Q: What surface does this nanobody cover on its target, a bacterial HMA domain-containing protein?

Target: MKSFWQRTTLVLGLVLMSVSALPAQQAYKLRVDGLACPFCAYGVEKKLNAIKGVQRIEVDIATGIVTVTMAEGATLDEATAKQAVKDAGFTLRGFEPMPATHTP

Starting nanobody: EVQLVESGGGLVQAGGSLRLSCAASGSSIPSYLQRWYRQAPGKQRELVASIDKDGNTDYVDSVKGRFTISRDNAENTLYLQMNSLKPEDTAVYYCWDMIIGSIISFYWGQGTQVTVSS

Structure prediction before any mutation:
């Protein structure tokens, strides 16, 4: 049976996986009043896409929740999101950073 | 999860042609609307061409007659055939996809560089 080093190596391997080089993307949950149709979703998407670093937008019309995923290393601040939503003709009622996500 | 990957960019002489591809992976829902955008250095991203779920196409005036958007649904791939290229066409080209499922999702590709030398 190989020694203490093989068990230590396995533990270190797991630790290395936890400091993984996998990129992390920041996502934000926006609560937006007035989203009632696909055209409204497109209008909000258009204004949010003007913000540098937006990669993905998902609009749940039933709840009014818009999830914005930023490109790796990019962030979204609430004031910028609020202005974009206002420019689209809606009201931002909530802004929450979500836990960072990464591709498996 | 939908991922869009552009390819086919590169360096080409004025008057030349390139065909851009955008491979979509992870989607089982057909696209509602697909587009190509481009962004030149220091400029805003601009629409180039669009194709809807029914195959109707539209183009910005500056590329009409030179660029053709098309789609291969069997391969989940969007194309942009670019002919008679001009230095003004130099930009990063992005594909964009709108999918309507239980939620409405919008995806951007990461871009492919097109450089047209004079």
């Amino acid at each position: 049976m190989k020694s203490f080093w093989q068990r230590t190596t396995l533990v270190l391997g797991l630790v290395l996986m936890s400091v993984s080089a996998l990129p992390a993307q920041q996502a934000y949950k926006l609560r937006v009043d007035g989203l009632a149709c696909p055209f409204c979703a497109y209008g909000v998407e258009k204004k949010l896409n003007a913000i540098k670093g937006v990669q993905r937008i998902e609009v749940d019309i039933a709840t009014g929740i818009v999830t914005v995923t930023m490109a790796e290393g990019a962030t979204l601040d609430e004031a910028t999101a609020k202005q974009a939503v206002k420019d689209a003709g809606f009201t931002l009622r909530g802004f929450e950073p979500m836990p960072a996500t990464h591709t498996p | 999860e939908v991922q869009l990957v552009e390819s086919g960019g590169g360096l080409v002489q004025a008057g030349g042609s390139l065909r851009l591809s955008c491979a979509a992976s992870g989607s089982s829902i057909p696209s509602y609307l697909q587009r190509w955008y481009r962004q030149a250095p220091g400029k805003q991203r601009e629409l180039v061409a669009s194709i809807d779920k029914d195959g109707n196409t539209d183009y910005v005036d500056s590329v009409k007659g030179r660029f053709t958007i098309s789609r291969d649904n069997a391969e989940n791939t969007l194309y942009l055939q670019m002919n008679s290229l001009k230095p003004e066409d130099t930009a990063v080209y992005y594909c964009w996809d709108m999918i309507i499922g239980s939620i409405i999702s919008f995806y951007w590709g990461q871009g492919t560089q097109v450089t047209v030398s004079s």

A: It covers one face of a helix, including the target's A41, Y42, E45 and N49, and the neighbouring strand from Q55 to D60. The binder's CDR3 runs along that strand, pairing backbone to backbone. Numbering is sequential along each chain rather than by an antibody scheme. All structures and binding effects here are computed predictions, not measurements.

Q: The starting design is the first baseline. What does W96M+S105G in CDR3 do?

A: The pair is predicted to be beneficial. W96 lies against the target's Y42 and E45 and hydrogen-bonds to E45, whereas M96 holds no lasting contact. Position 105 only grazes the target's I57 and E58 as either serine or glycine. The binder's Y107, however, gains packing and a hydrogen bond with the target's E58. The edits may let the loop settle better along the strand, though neither can be credited alone. Both enter the baseline.

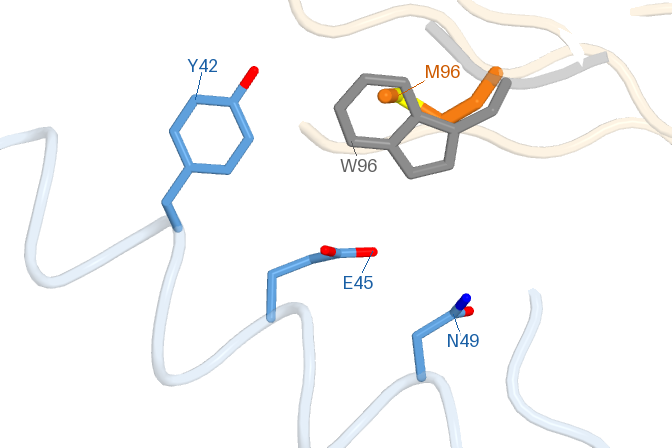
W96M beside the target's Y42, E45 and N49, with the old side chain gray, the new one orange and target residues blue. These views use one predicted model apiece and draw its polar contacts as dashes; the text follows the consensus of the predictions, so the two can differ.

Q: And I103F, also in CDR3?

A: The predicted effect is negative. I103 rests on the target's E58 and D60, and with phenylalanine the binder has no reliable placement. The ring may be too bulky for this spot on the strand.

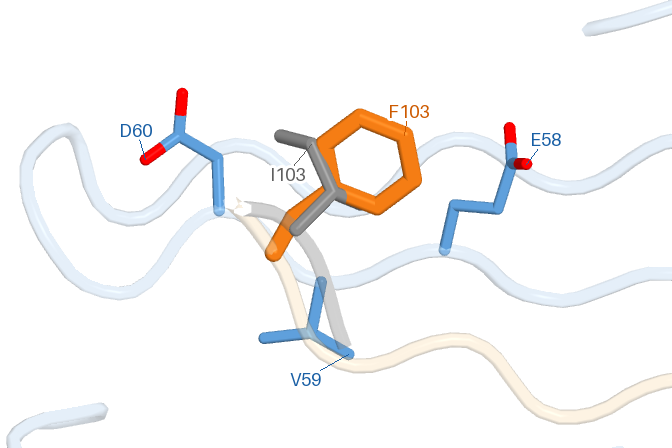
I103F with the target's E58, V59 and D60.

Q: What about S28T+I29L in CDR1?

A: This design is predicted to be neutral. Neither position keeps hold of the target before or after, which probably explains why conservative swaps matter little. The binder's I103 picks up contact with the target's V59, to no clear benefit, and the baseline stays.

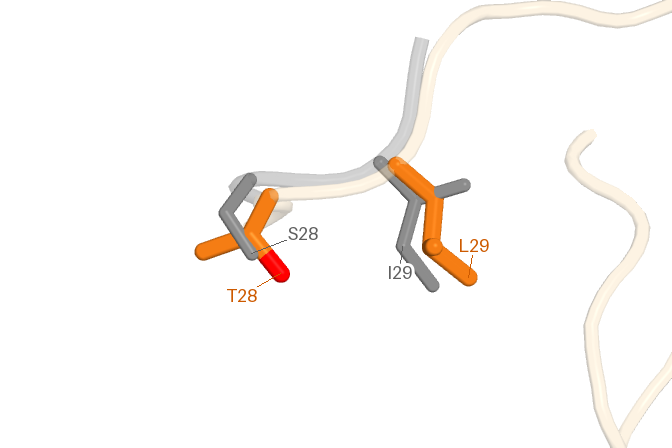
S28T+I29L, with no target residue near enough to draw.

Q: How does F106P in CDR3 fare?

A: It is expected to be a far weaker binder, with no dependable pose. F106 bridges helix and strand: it contacts the target's A41, Y42, E45 and I57, and its backbone hydrogen-bonds to that of I57. Proline lacks both the aromatic ring and the amide hydrogen used in strand pairing, so it probably undermines both roles.

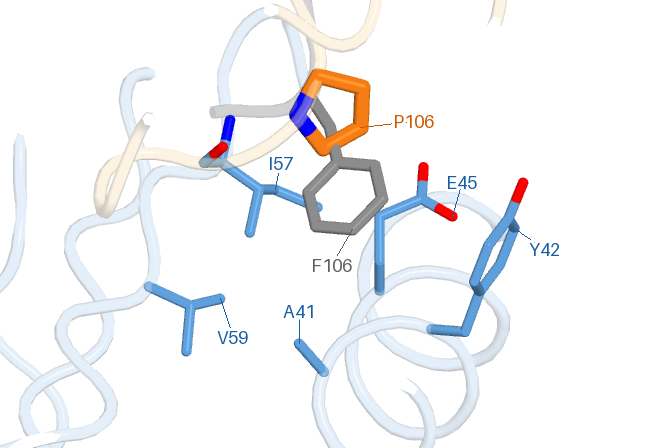
F106P laid onto the baseline's pose, with the target's A41, Y42, E45, I57 and V59.

Q: What happens with M98A+I103V, both in CDR3?

A: Together they are predicted to stabilize the complex greatly. Position 98 has no persistent target contact either way, while V103 sits against the target's E58, V59 and D60. Elsewhere, the binder's framework R45 gains a hydrogen bond to the backbone of the target's V54, and the binder's W108 adds packing against the target's E45 and I57. Smaller side chains may allow closer seating, but their shares cannot be separated. Both join W96M+S105G in the baseline.

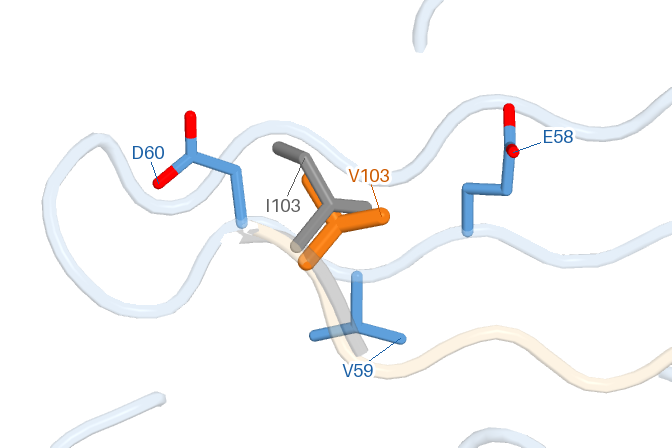
I103V with the target's E58, V59 and D60.

Q: What does S102K in CDR3 do to that baseline?

A: It is predicted to be deleterious. Neither serine nor lysine engages the target steadily here, so the contacts do not explain the loss.

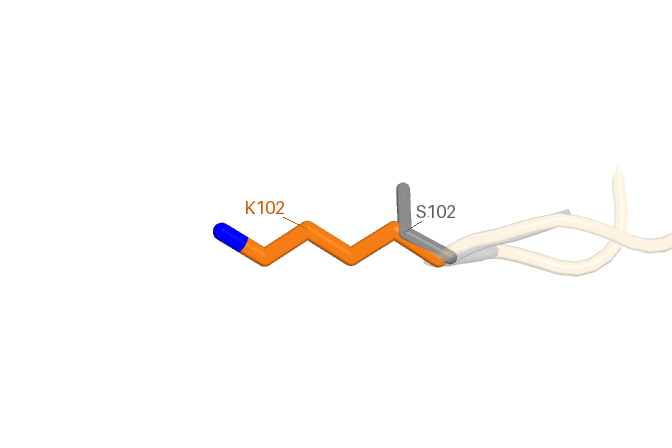
S102K, with no target residue within drawing range.

Q: And G105P+F106L?

A: The predicted effect is strongly negative, and the binder's position becomes uncertain. G105 only brushes the target's I57 and E58, but proline restricts the backbone right beside the pairing with I57. Leucine stays hydrophobic yet lacks the flat face that F106 offers the helix. Either edit could be responsible.

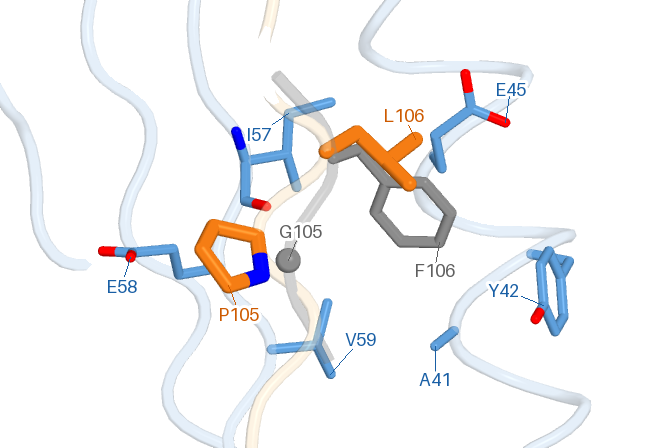
G105P+F106L laid onto the baseline's pose, with the target's A41, Y42, E45, I57, E58 and V59.

Q: How about Y32L in CDR1 with F106M?

A: A much weaker binder is expected. In the baseline, the binder's Y32 and F106 both lean on the target's Y42, and this design yields no trustworthy arrangement. Flexible methionine may fill the space between helix and strand less well than a rigid ring, though Y32L could also contribute.

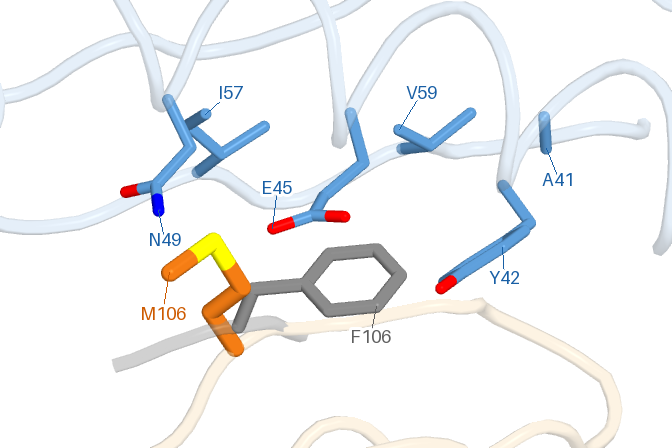
F106M with the target's A41, Y42, E45, N49, I57 and V59.

Q: What is the prediction for V103T?

A: It is predicted to destabilize the complex severely. Valine's fit against the target's E58, V59 and D60 gives way to an unresolved pose. Threonine has nearly the same shape, with a hydroxyl replacing a methyl, so the position appears to need nonpolar character even between two acidic residues.

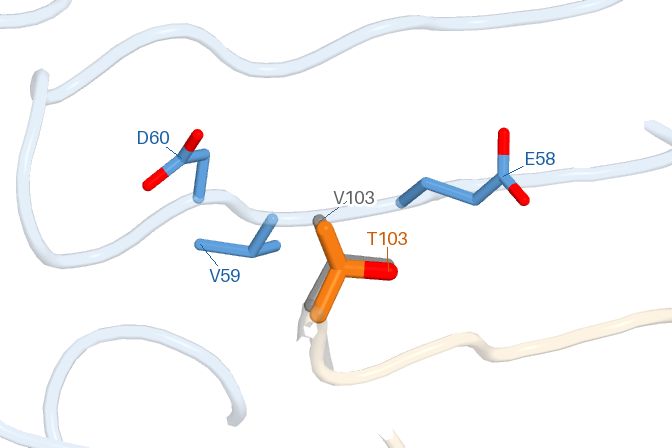
V103T with the target's E58, V59 and D60.

Q: And G105Q+Y107I?

A: The pair is predicted to be highly deleterious, leaving no convincing docked structure. Y107 lies across the target's R56 and E58 and hydrogen-bonds to E58, a bond that isoleucine's side chain cannot make. Glutamine also adds bulk where glycine skims the strand. Both are plausible causes.

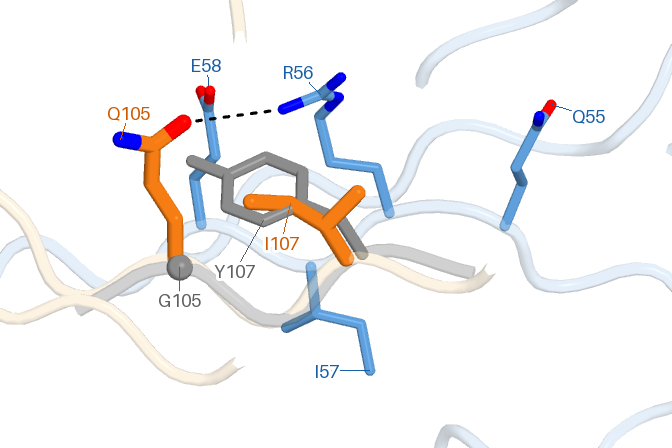
G105Q+Y107I with the target's Q55, R56, I57 and E58.

Q: What if S102K is combined with G105S, as S102K+G105S?

A: The predicted effect is very negative. Position 102 has no stable contact to lose and G105 is only lightly in touch with the strand, yet the binder no longer has a well-defined pose. S102K alone is predicted to cost less, which suggests that serine at 105 adds harm, perhaps by limiting the backbone shapes that glycine allows.

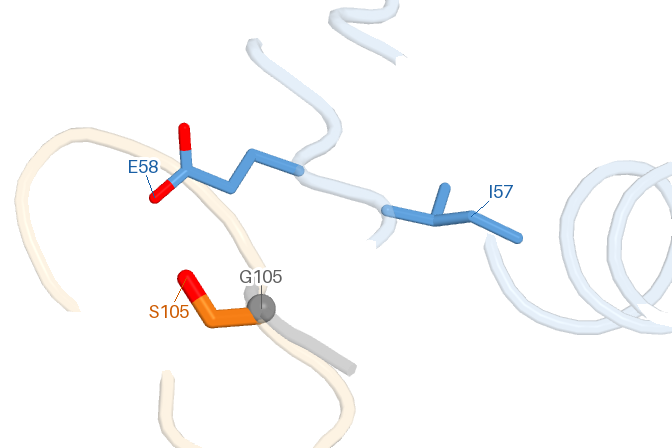
G105S with the target's I57 and E58.

Q: How does F106I compare?

A: This design is expected to bind far more weakly, and its placement is unreliable. Isoleucine keeps the amide hydrogen needed to pair with the target's I57, and it is hydrophobic. That points to shape: a branched side chain seems unable to replace the ring against the target's A41, Y42 and E45.

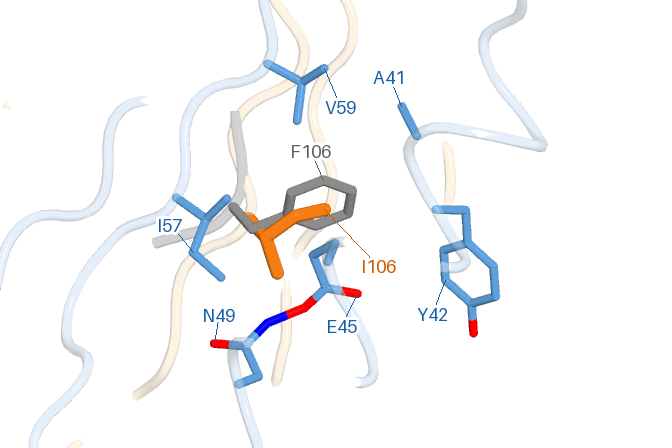
F106I with the target's A41, Y42, E45, N49, I57 and V59.

Q: What about Y107W?

A: It is predicted to destabilize the complex substantially. Tryptophan still rests on the target's R56 but loses tyrosine's packing and hydrogen bond with E58. The backbone of the binder's V2 also loses its hydrogen bond to R56. Aromatic character alone seems insufficient, and tyrosine's size and hydroxyl probably suit this pair of charged residues.

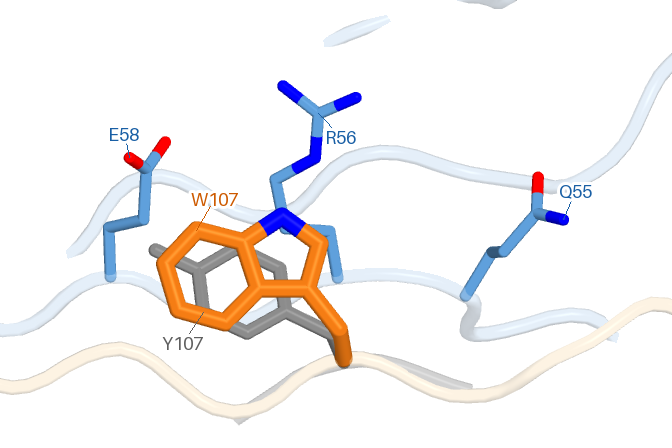
Y107W with the target's Q55, R56 and E58.

Q: And G105Y+F106Y?

A: The combination is predicted to be strongly deleterious, with no settled binding mode. One edit puts a large ring where glycine passes the target's I57 and E58. The other adds a hydroxyl to the ring lodged between helix and strand. Crowding at either site is possible, so this does not show how F106Y would do alone.

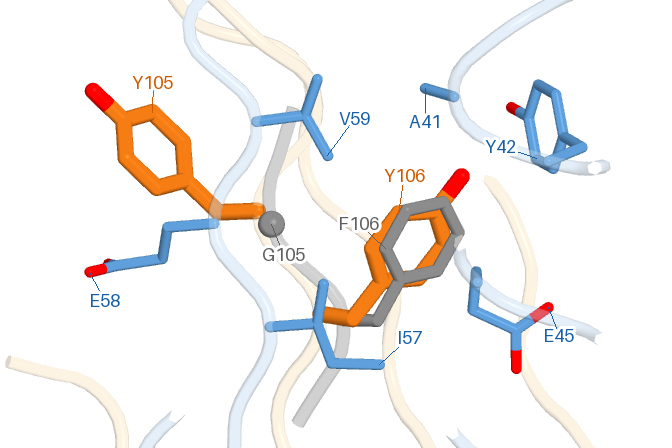
G105Y+F106Y laid onto the baseline's pose, with the target's A41, Y42, E45, I57, E58 and V59.

Q: What does V103I+G105S do, restoring two starting residues?

A: The result is expected to be a considerably weaker binder. I103 touches the same target residues as valine, and S105 remains marginal. The losses lie elsewhere: the binder's Y107 gives up its packing and hydrogen bond with the target's E58, and the binder's V2 loses its bond to R56. The slightly larger side chains may shift CDR3 along the strand. Notably, W96M and M98A are still present and do not make up for these reversions.

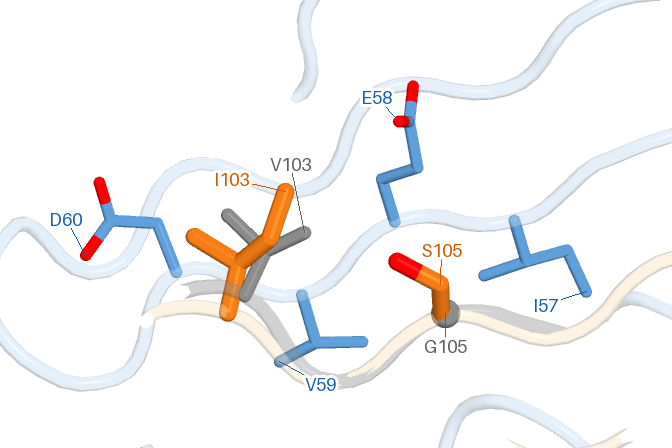
V103I+G105S with the target's I57, E58, V59 and D60.

Q: And Y32E in CDR1?

A: The predicted effect is positive. The binder's Y32 packs against the target's Y42, whereas glutamate hardly reaches it. That ring contact is evidently dispensable in the model, but the contacts do not explain the gain. The edit is carried forward.

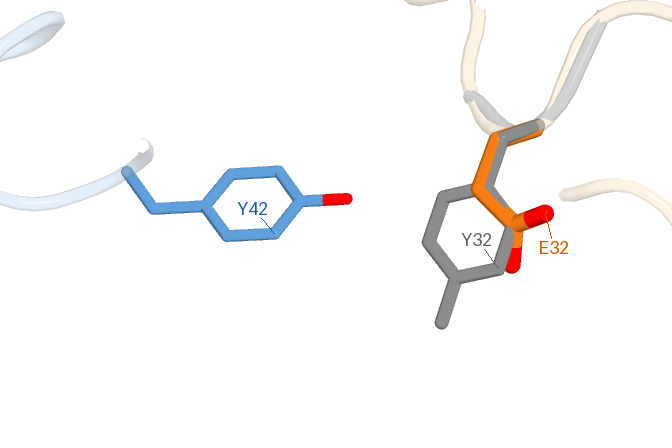
Y32E with the target's Y42.

Q: Which design is best overall?

A: The one carrying Y32E+W96M+M98A+I103V+S105G. It is expected to be a far stronger binder than the start, and its interface is predicted with confidence.

Final nanobody: EVQLVESGGGLVQAGGSLRLSCAASGSSIPSELQRWYRQAPGKQRELVASIDKDGNTDYVDSVKGRFTISRDNAENTLYLQMNSLKPEDTAVYYCMDAIIGSVIGFYWGQGTQVTVSS

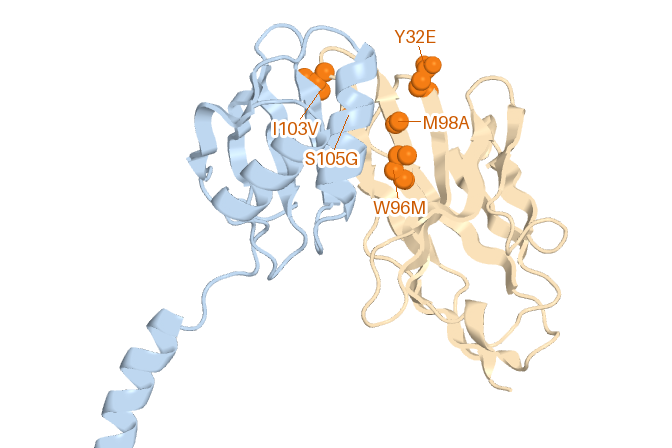
The whole final complex, with the target pale blue, the binder pale orange and side chains that differ from the start as orange spheres.

Q: What does this target want from a binder?

A: The predictions favor a binder that pairs with the target's strand while laying hydrophobic side chains against its helix. The binder's I104, F106 and W108 do both, making backbone hydrogen bonds to V59, I57 and Q55 respectively. I104 covers the target's P38 and A41, and W108 reaches its E45 and N49, although neither binder position is varied here. At the edges, the binder's E1 forms a salt bridge with the target's R56, which V2 also hydrogen-bonds to, and the binder's R45 hydrogen-bonds to the target's N49 and V54.

Among the positions varied, the predictions favor phenylalanine at 106 between helix and strand, tyrosine at 107 to span R56 and bond with E58, small nonpolar valine at 103, and glycine at 105. They disfavor proline or aliphatic side chains at 106, tryptophan at 107, a bulky or polar residue at 103, and lysine at 102. Every design that replaces G105 fares poorly, though always alongside another edit. More contact is not automatically favored, since the best design does without the rings at 32 and 96 that once touched the target's Y42.